The target is the beta-propeller repeat TECPR from Actinomycetes, or possibly one domain of it.

Target sequence: MATWRQISGGLVRISAGSRTNVWGVNSAGNIYRYTNNDANPWVQVPGALTDIGAAADGTVWGVNSAGNIYRYTGDQESGHWKQISGGLKAISAGSRTLVWGTNAGGNIYRYANNDASPWAQIPGALTDIGAGVDGTVWGVNSAGNIYRYTGDLPG

Starting minibinder sequence: DFRSLSKEARTDIFFSLFERAVRYLKSGNSEGLEQAINELADKARYVDKRRALTQADSLSVLTRDSSDDVQRALSRFLSEVNQ

All structures and effects on binding described here are computed predictions, not measurements.

## Mutant 1: R50D and T54H

Are R50D and T54H together neutral for binding? No, they are predicted to be very detrimental. In the starting binder's helix 3, R50 forms a salt bridge with target D75 and lies against the like-charged target R33, while T54 hydrogen-bonds to target T20. The mutant cannot be placed reliably on the target, and neither substitution can be blamed separately.

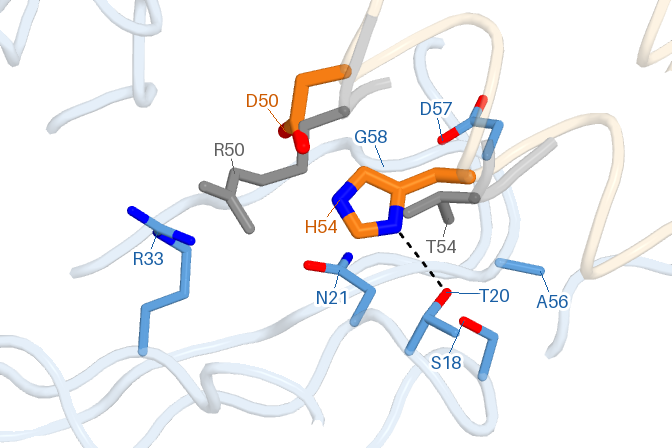
R50D and T54H near target T20, R33 and G58, with old side chains gray, new ones orange and target residues blue. Throughout, dashed lines are the polar contacts of just the one model drawn; the text counts only contacts that most of the models share.

## Mutant 2: D48S

Does D48S make the binder stick better? No, predicted binding is worse than for the starting design. Binder D48, in a loop, grazes target D75 and Q76, while serine grazes only D75. Binder R51 gains a salt bridge to target D75, so the contacts do not readily explain the decline.

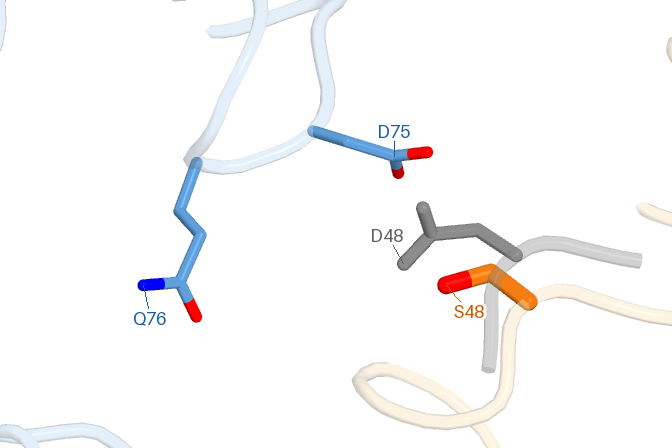
D48S beside target D75 and Q76.

## Mutant 3: Q55H

If the Q55H mutant were built, would it beat the best design so far? Probably not; it is predicted to fall far short. Q55, in binder helix 3, rests against target D57 and hydrogen-bonds to its backbone. Histidine yields no dependable binding arrangement, perhaps because its rigid ring cannot reproduce the reach and angle of the glutamine amide.

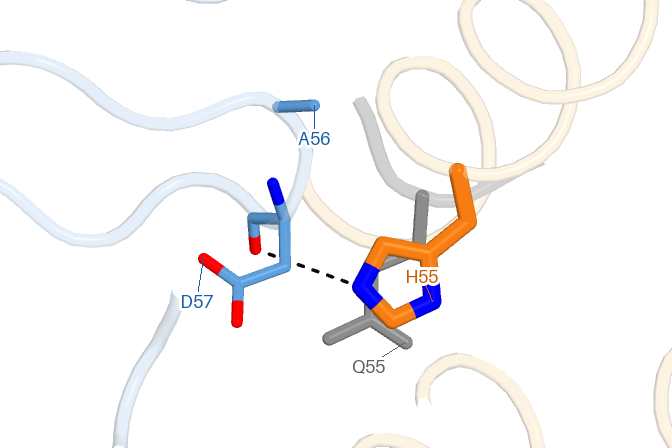
Q55H beside target A56 and D57.

## Mutant 4: E19L and S58A

Do E19L and S58A leave binding unchanged? No, they are predicted to weaken it. In binder helix 1, E19 hydrogen-bonds to target T97, whereas leucine lies against target S95. In helix 3, alanine still touches target A56 but lacks the hydroxyl that bonded to its backbone. Binder R50 also loses its salt bridge. The missing polar contacts may matter, though their effects cannot be separated.

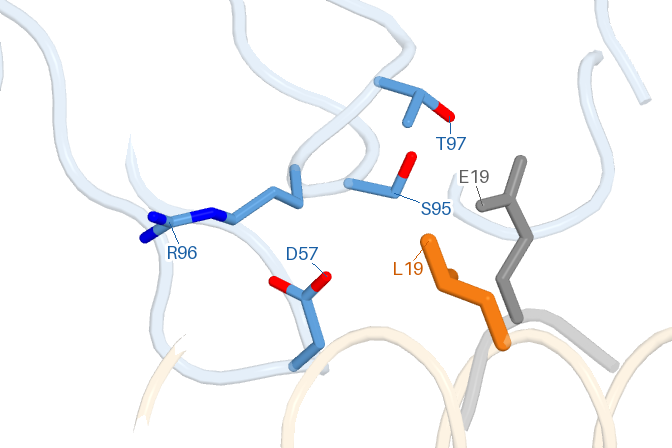
E19L among target D57, S95, R96 and T97.

## Mutant 5: F15K

Does F15K give the binder a better grip? No, predicted binding is far worse. The ring of F15, in binder helix 1, lies against target D57 and R96, and with lysine no convincing complex emerges. Losing a broad, flat surface while bringing positive charge near an arginine is a plausible cause.

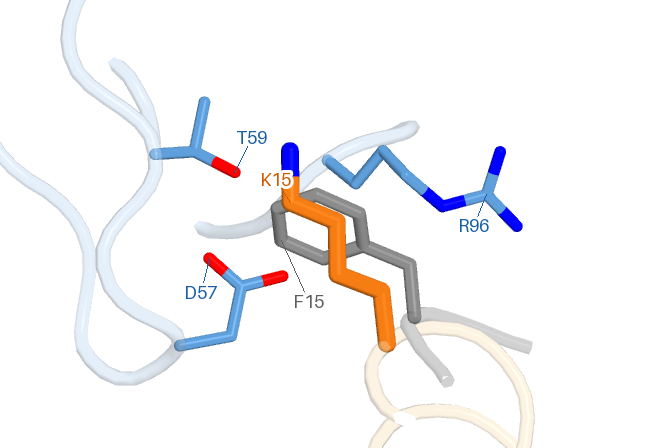
F15K beside target D57, T59 and R96.

## Mutant 6: T54I

Would a binder with T54I outperform the best design so far? Most likely, yes: predicted binding improves, and T54I is carried forward. This helix 3 position gives up its hydrogen bond to target T20, but isoleucine nestles against target T20, N21 and G58. Binder F18 also gains contact with target A56. Fuller nonpolar packing appears to be worth more here than the threonine hydroxyl.

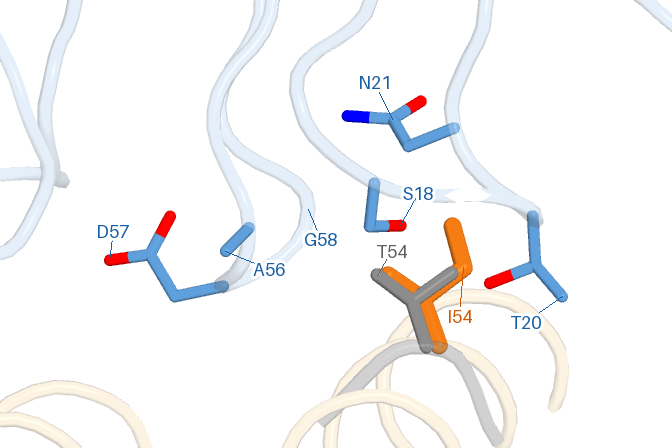
T54I among target T20, N21, A56 and G58.

## Mutant 7: E8K and Y24N

Is adding E8K and Y24N to the T54I design a neutral change? No, it is predicted to do substantial harm. Neither helix 1 position has a steady target contact beforehand, and afterward only K8 brushes target Q76. Elsewhere, binder K7 loses a salt bridge to target E77, while binder R51 gains contacts. These shifts do not clearly account for so large a drop.

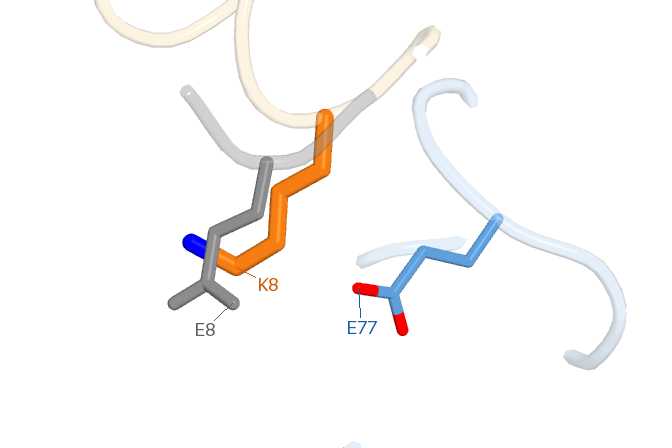
E8K with target E77.

## Mutant 8: F15Y

Does F15Y help the binder hold the target? No, predicted binding stays roughly where it was, and the substitution is not kept. Tyrosine lies against target D57 and R96 just as phenylalanine does. The shared aromatic ring seems to do the work, with the added hydroxyl finding no hydrogen-bond partner on the target in this mutant.

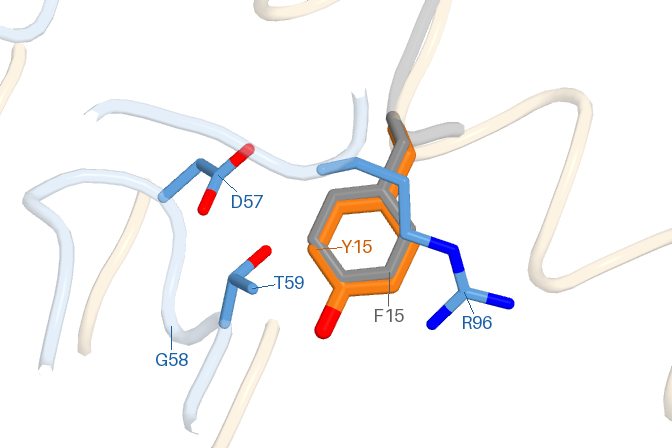
F15Y beside target D57, G58, T59 and R96.

## Mutant 9: K7L

Assuming K7L were made, would it beat the best design so far? Probably not; the two are predicted to be about even. In binder helix 1, the salt bridge from K7 to target E77 gives way to simple packing by leucine, and binder D48 settles against target Q76. That charge pair therefore looks dispensable.

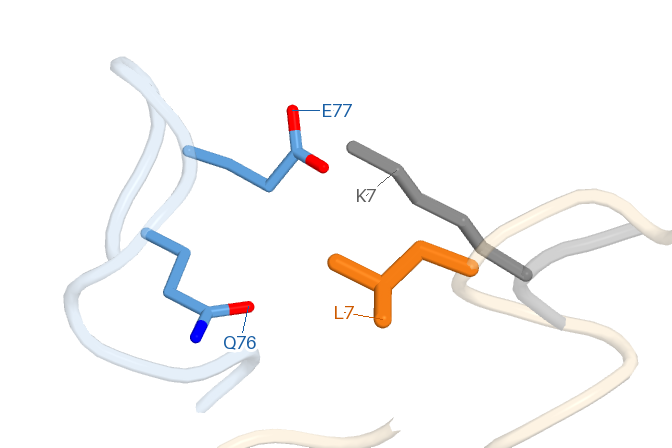
K7L beside target Q76 and E77.

## Mutant 10: D57G and S58A

Are D57G and S58A neutral as far as binding goes? No, the predicted loss is large, with no reliable bound arrangement. In helix 3, the binder's D57 forms a salt bridge with target R19, and its S58 hydrogen-bonds to the backbone of target A56. The substitutions remove both polar groups, and glycine may also loosen the helix.

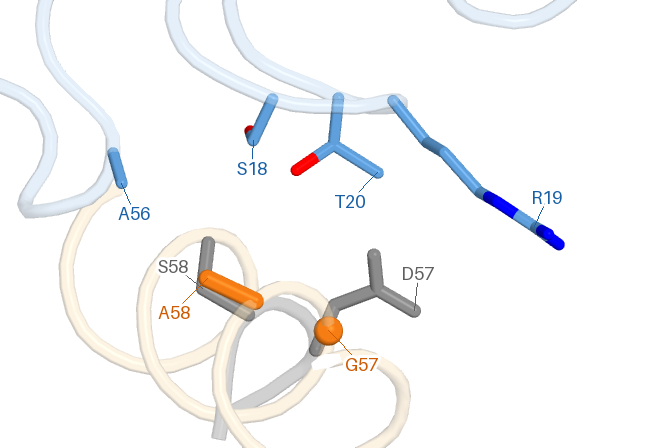
Binder D57G and S58A near target S18, R19, T20 and A56.

## Mutant 11: F15Y and K26L

Do F15Y and K26L make the binder stick better? No, computed binding is about the same. Y15 preserves the ring contacts with target D57 and R96. Farther along binder helix 1, K26 hydrogen-bonds to the backbone of target P154, whereas leucine leans on target D134. Since F15Y alone is also neutral, this exchange appears to cost little.

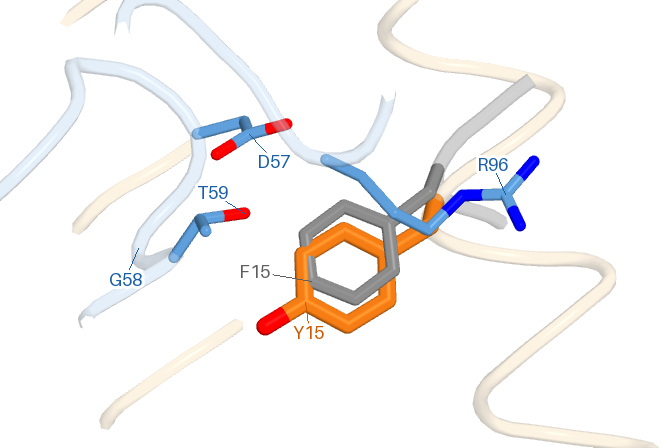
F15Y with target D57, G58, T59 and R96.

## Mutant 12: E8K

Would E8K by itself improve on the best design so far? Probably not; it is predicted to fall short. The lysine only skims target Q76, and neighboring binder K7 again loses its salt bridge, though K7L suggests that loss is tolerable. The cause remains unclear. The larger drop in mutant 7 implies that Y24N adds harm there, possibly through the binder's own fold.

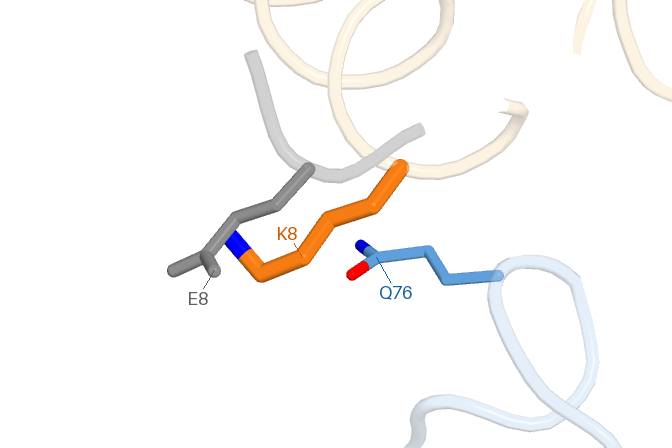
E8K beside target Q76.

## Mutant 13: T11W and R23F

Is binding indifferent to T11W and R23F? No, it is predicted to suffer badly. In binder helix 1, T11 lightly touches target Q76 and R96, and R23 rests on target G155. The mutant has no trustworthy placement on the target. The bulky rings may fit poorly, but either substitution could be responsible.

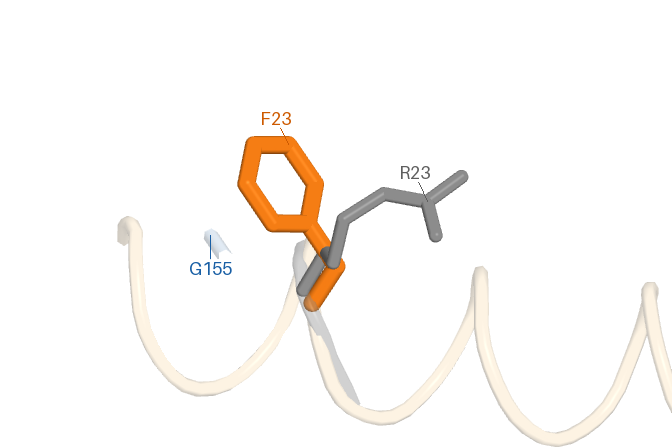
R23F near target G155, with the mutant laid onto the earlier design's pose.

## Mutant 14: R50N and S58W

Do R50N and S58W strengthen binding? No, they are expected to weaken it. In binder helix 3, N50 keeps contact with target R33 without the like-charge pairing, while W58 lies against target S18 and A56 but loses serine's backbone hydrogen bond. Binder E19 also loses its bond to target T97. Tryptophan may nudge the interface apart, although it is not tested alone.

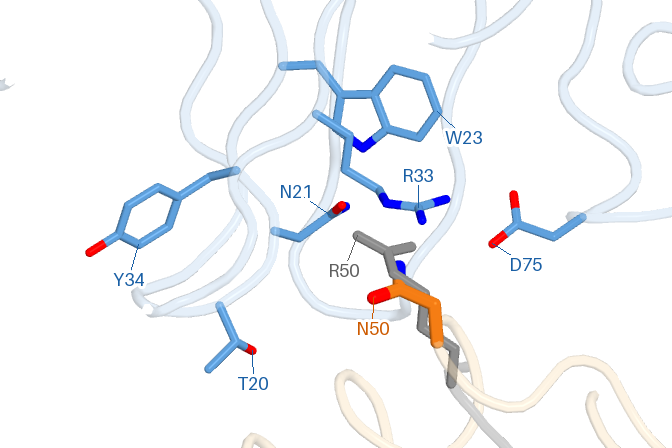
R50N among target W23, R33, Y34 and D75.

## Mutant 15: F15Q and E19L

If built, would a mutant with F15Q and E19L beat the best design so far? Probably not; its predicted binding is weaker. Binder Q15 still touches target R96 and adds hydrogen bonds to target T59 and the target D57 backbone. Binder L19 touches target S95 but cannot make glutamate's hydrogen bonds to S95 and T97. The new bonds apparently do not make up for losing both ring and carboxylate.

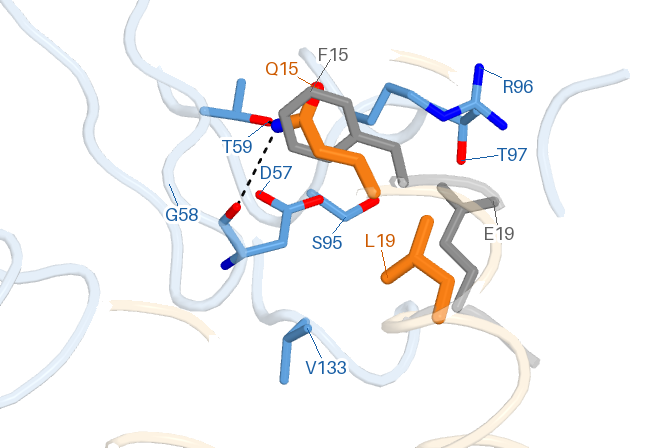
F15Q and E19L near target D57, T59, S95, R96 and T97.

## Mutant 16: F18T

Is F18T a neutral substitution? No, it is predicted to be highly detrimental. F18, in binder helix 1, presses against target A56 and D57, and the threonine mutant finds no well-defined binding position. The much smaller side chain probably cannot fill the space the ring occupies.

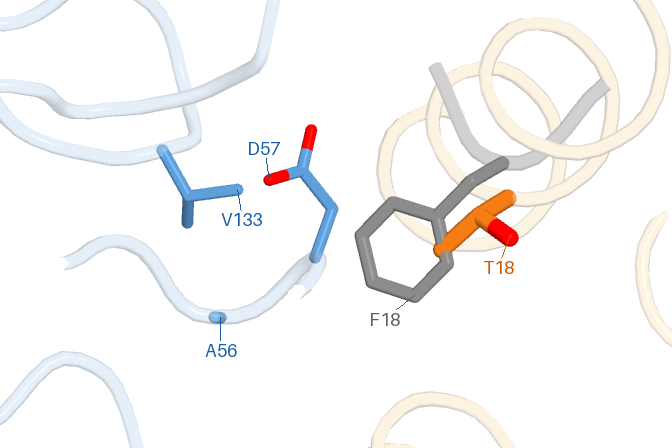
F18T beside target A56, D57 and V133.

## Mutant 17: F15Y and R51L

Do F15Y and R51L make the binder hold on better? Yes, predicted binding improves greatly, and both are kept. Binder Y15 lies against target D57, G58 and R96 and now hydrogen-bonds to target D75. In binder helix 3, L51 makes only glancing contacts, as arginine did. Because F15Y alone is neutral, R51L seems to supply the difference, by itself or together with tyrosine. Removing the long arginine may free target D75 to accept the hydroxyl.

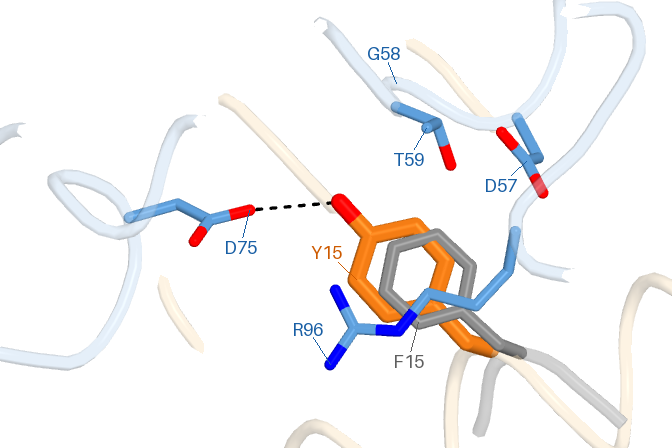
F15Y among target D57, G58, T59, D75 and R96.

## The resulting design

Which design comes out best overall? The one carrying F15Y, R51L and T54I, which is predicted to bind far better than the starting design and has a confidently modelled interface.

Final sequence: DFRSLSKEARTDIFYSLFERAVRYLKSGNSEGLEQAINELADKARYVDKRLALIQADSLSVLTRDSSDDVQRALSRFLSEVNQ

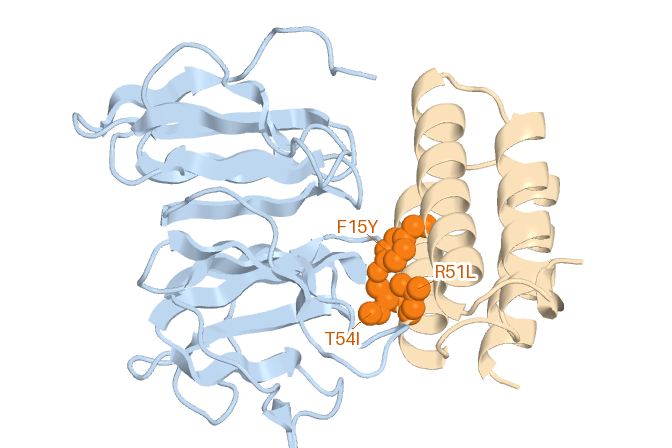
The whole final complex, with the target pale blue, the binder pale orange and side chains that differ from the start as orange spheres.

## What this target wants

What do the predictions favor? In binder helix 1, they favor aromatic rings at positions 15 and 18, both against target D57, with tyrosine at 15 able to reach target D75 when paired with L51. In helix 3, they favor nonpolar isoleucine at 54, against target T20, N21 and G58.

Polar contacts complete the modelled interface. Binder Q55 and S58 bond to the target backbone at D57 and A56, and binder E19 bonds to target T97. Binder D57 pairs with target R19, and binder D12, which is never varied, with target R96. Support for keeping binder E19, D57 and S58 comes only from combined substitutions. Binder positions 7 and 26 tolerate leucine without benefit.

The predictions argue against binder substitutions that put lysine at 8 or 15, threonine at 18, serine at 48 or histidine at 55. They also disfavor the tested pairs that introduce bulky rings or strip away hydrogen-bonding groups at 19, 57 and 58. Even binder positions that hardly meet the target, such as 8, 48 and 51, deserve care, since changing them can shift predicted binding.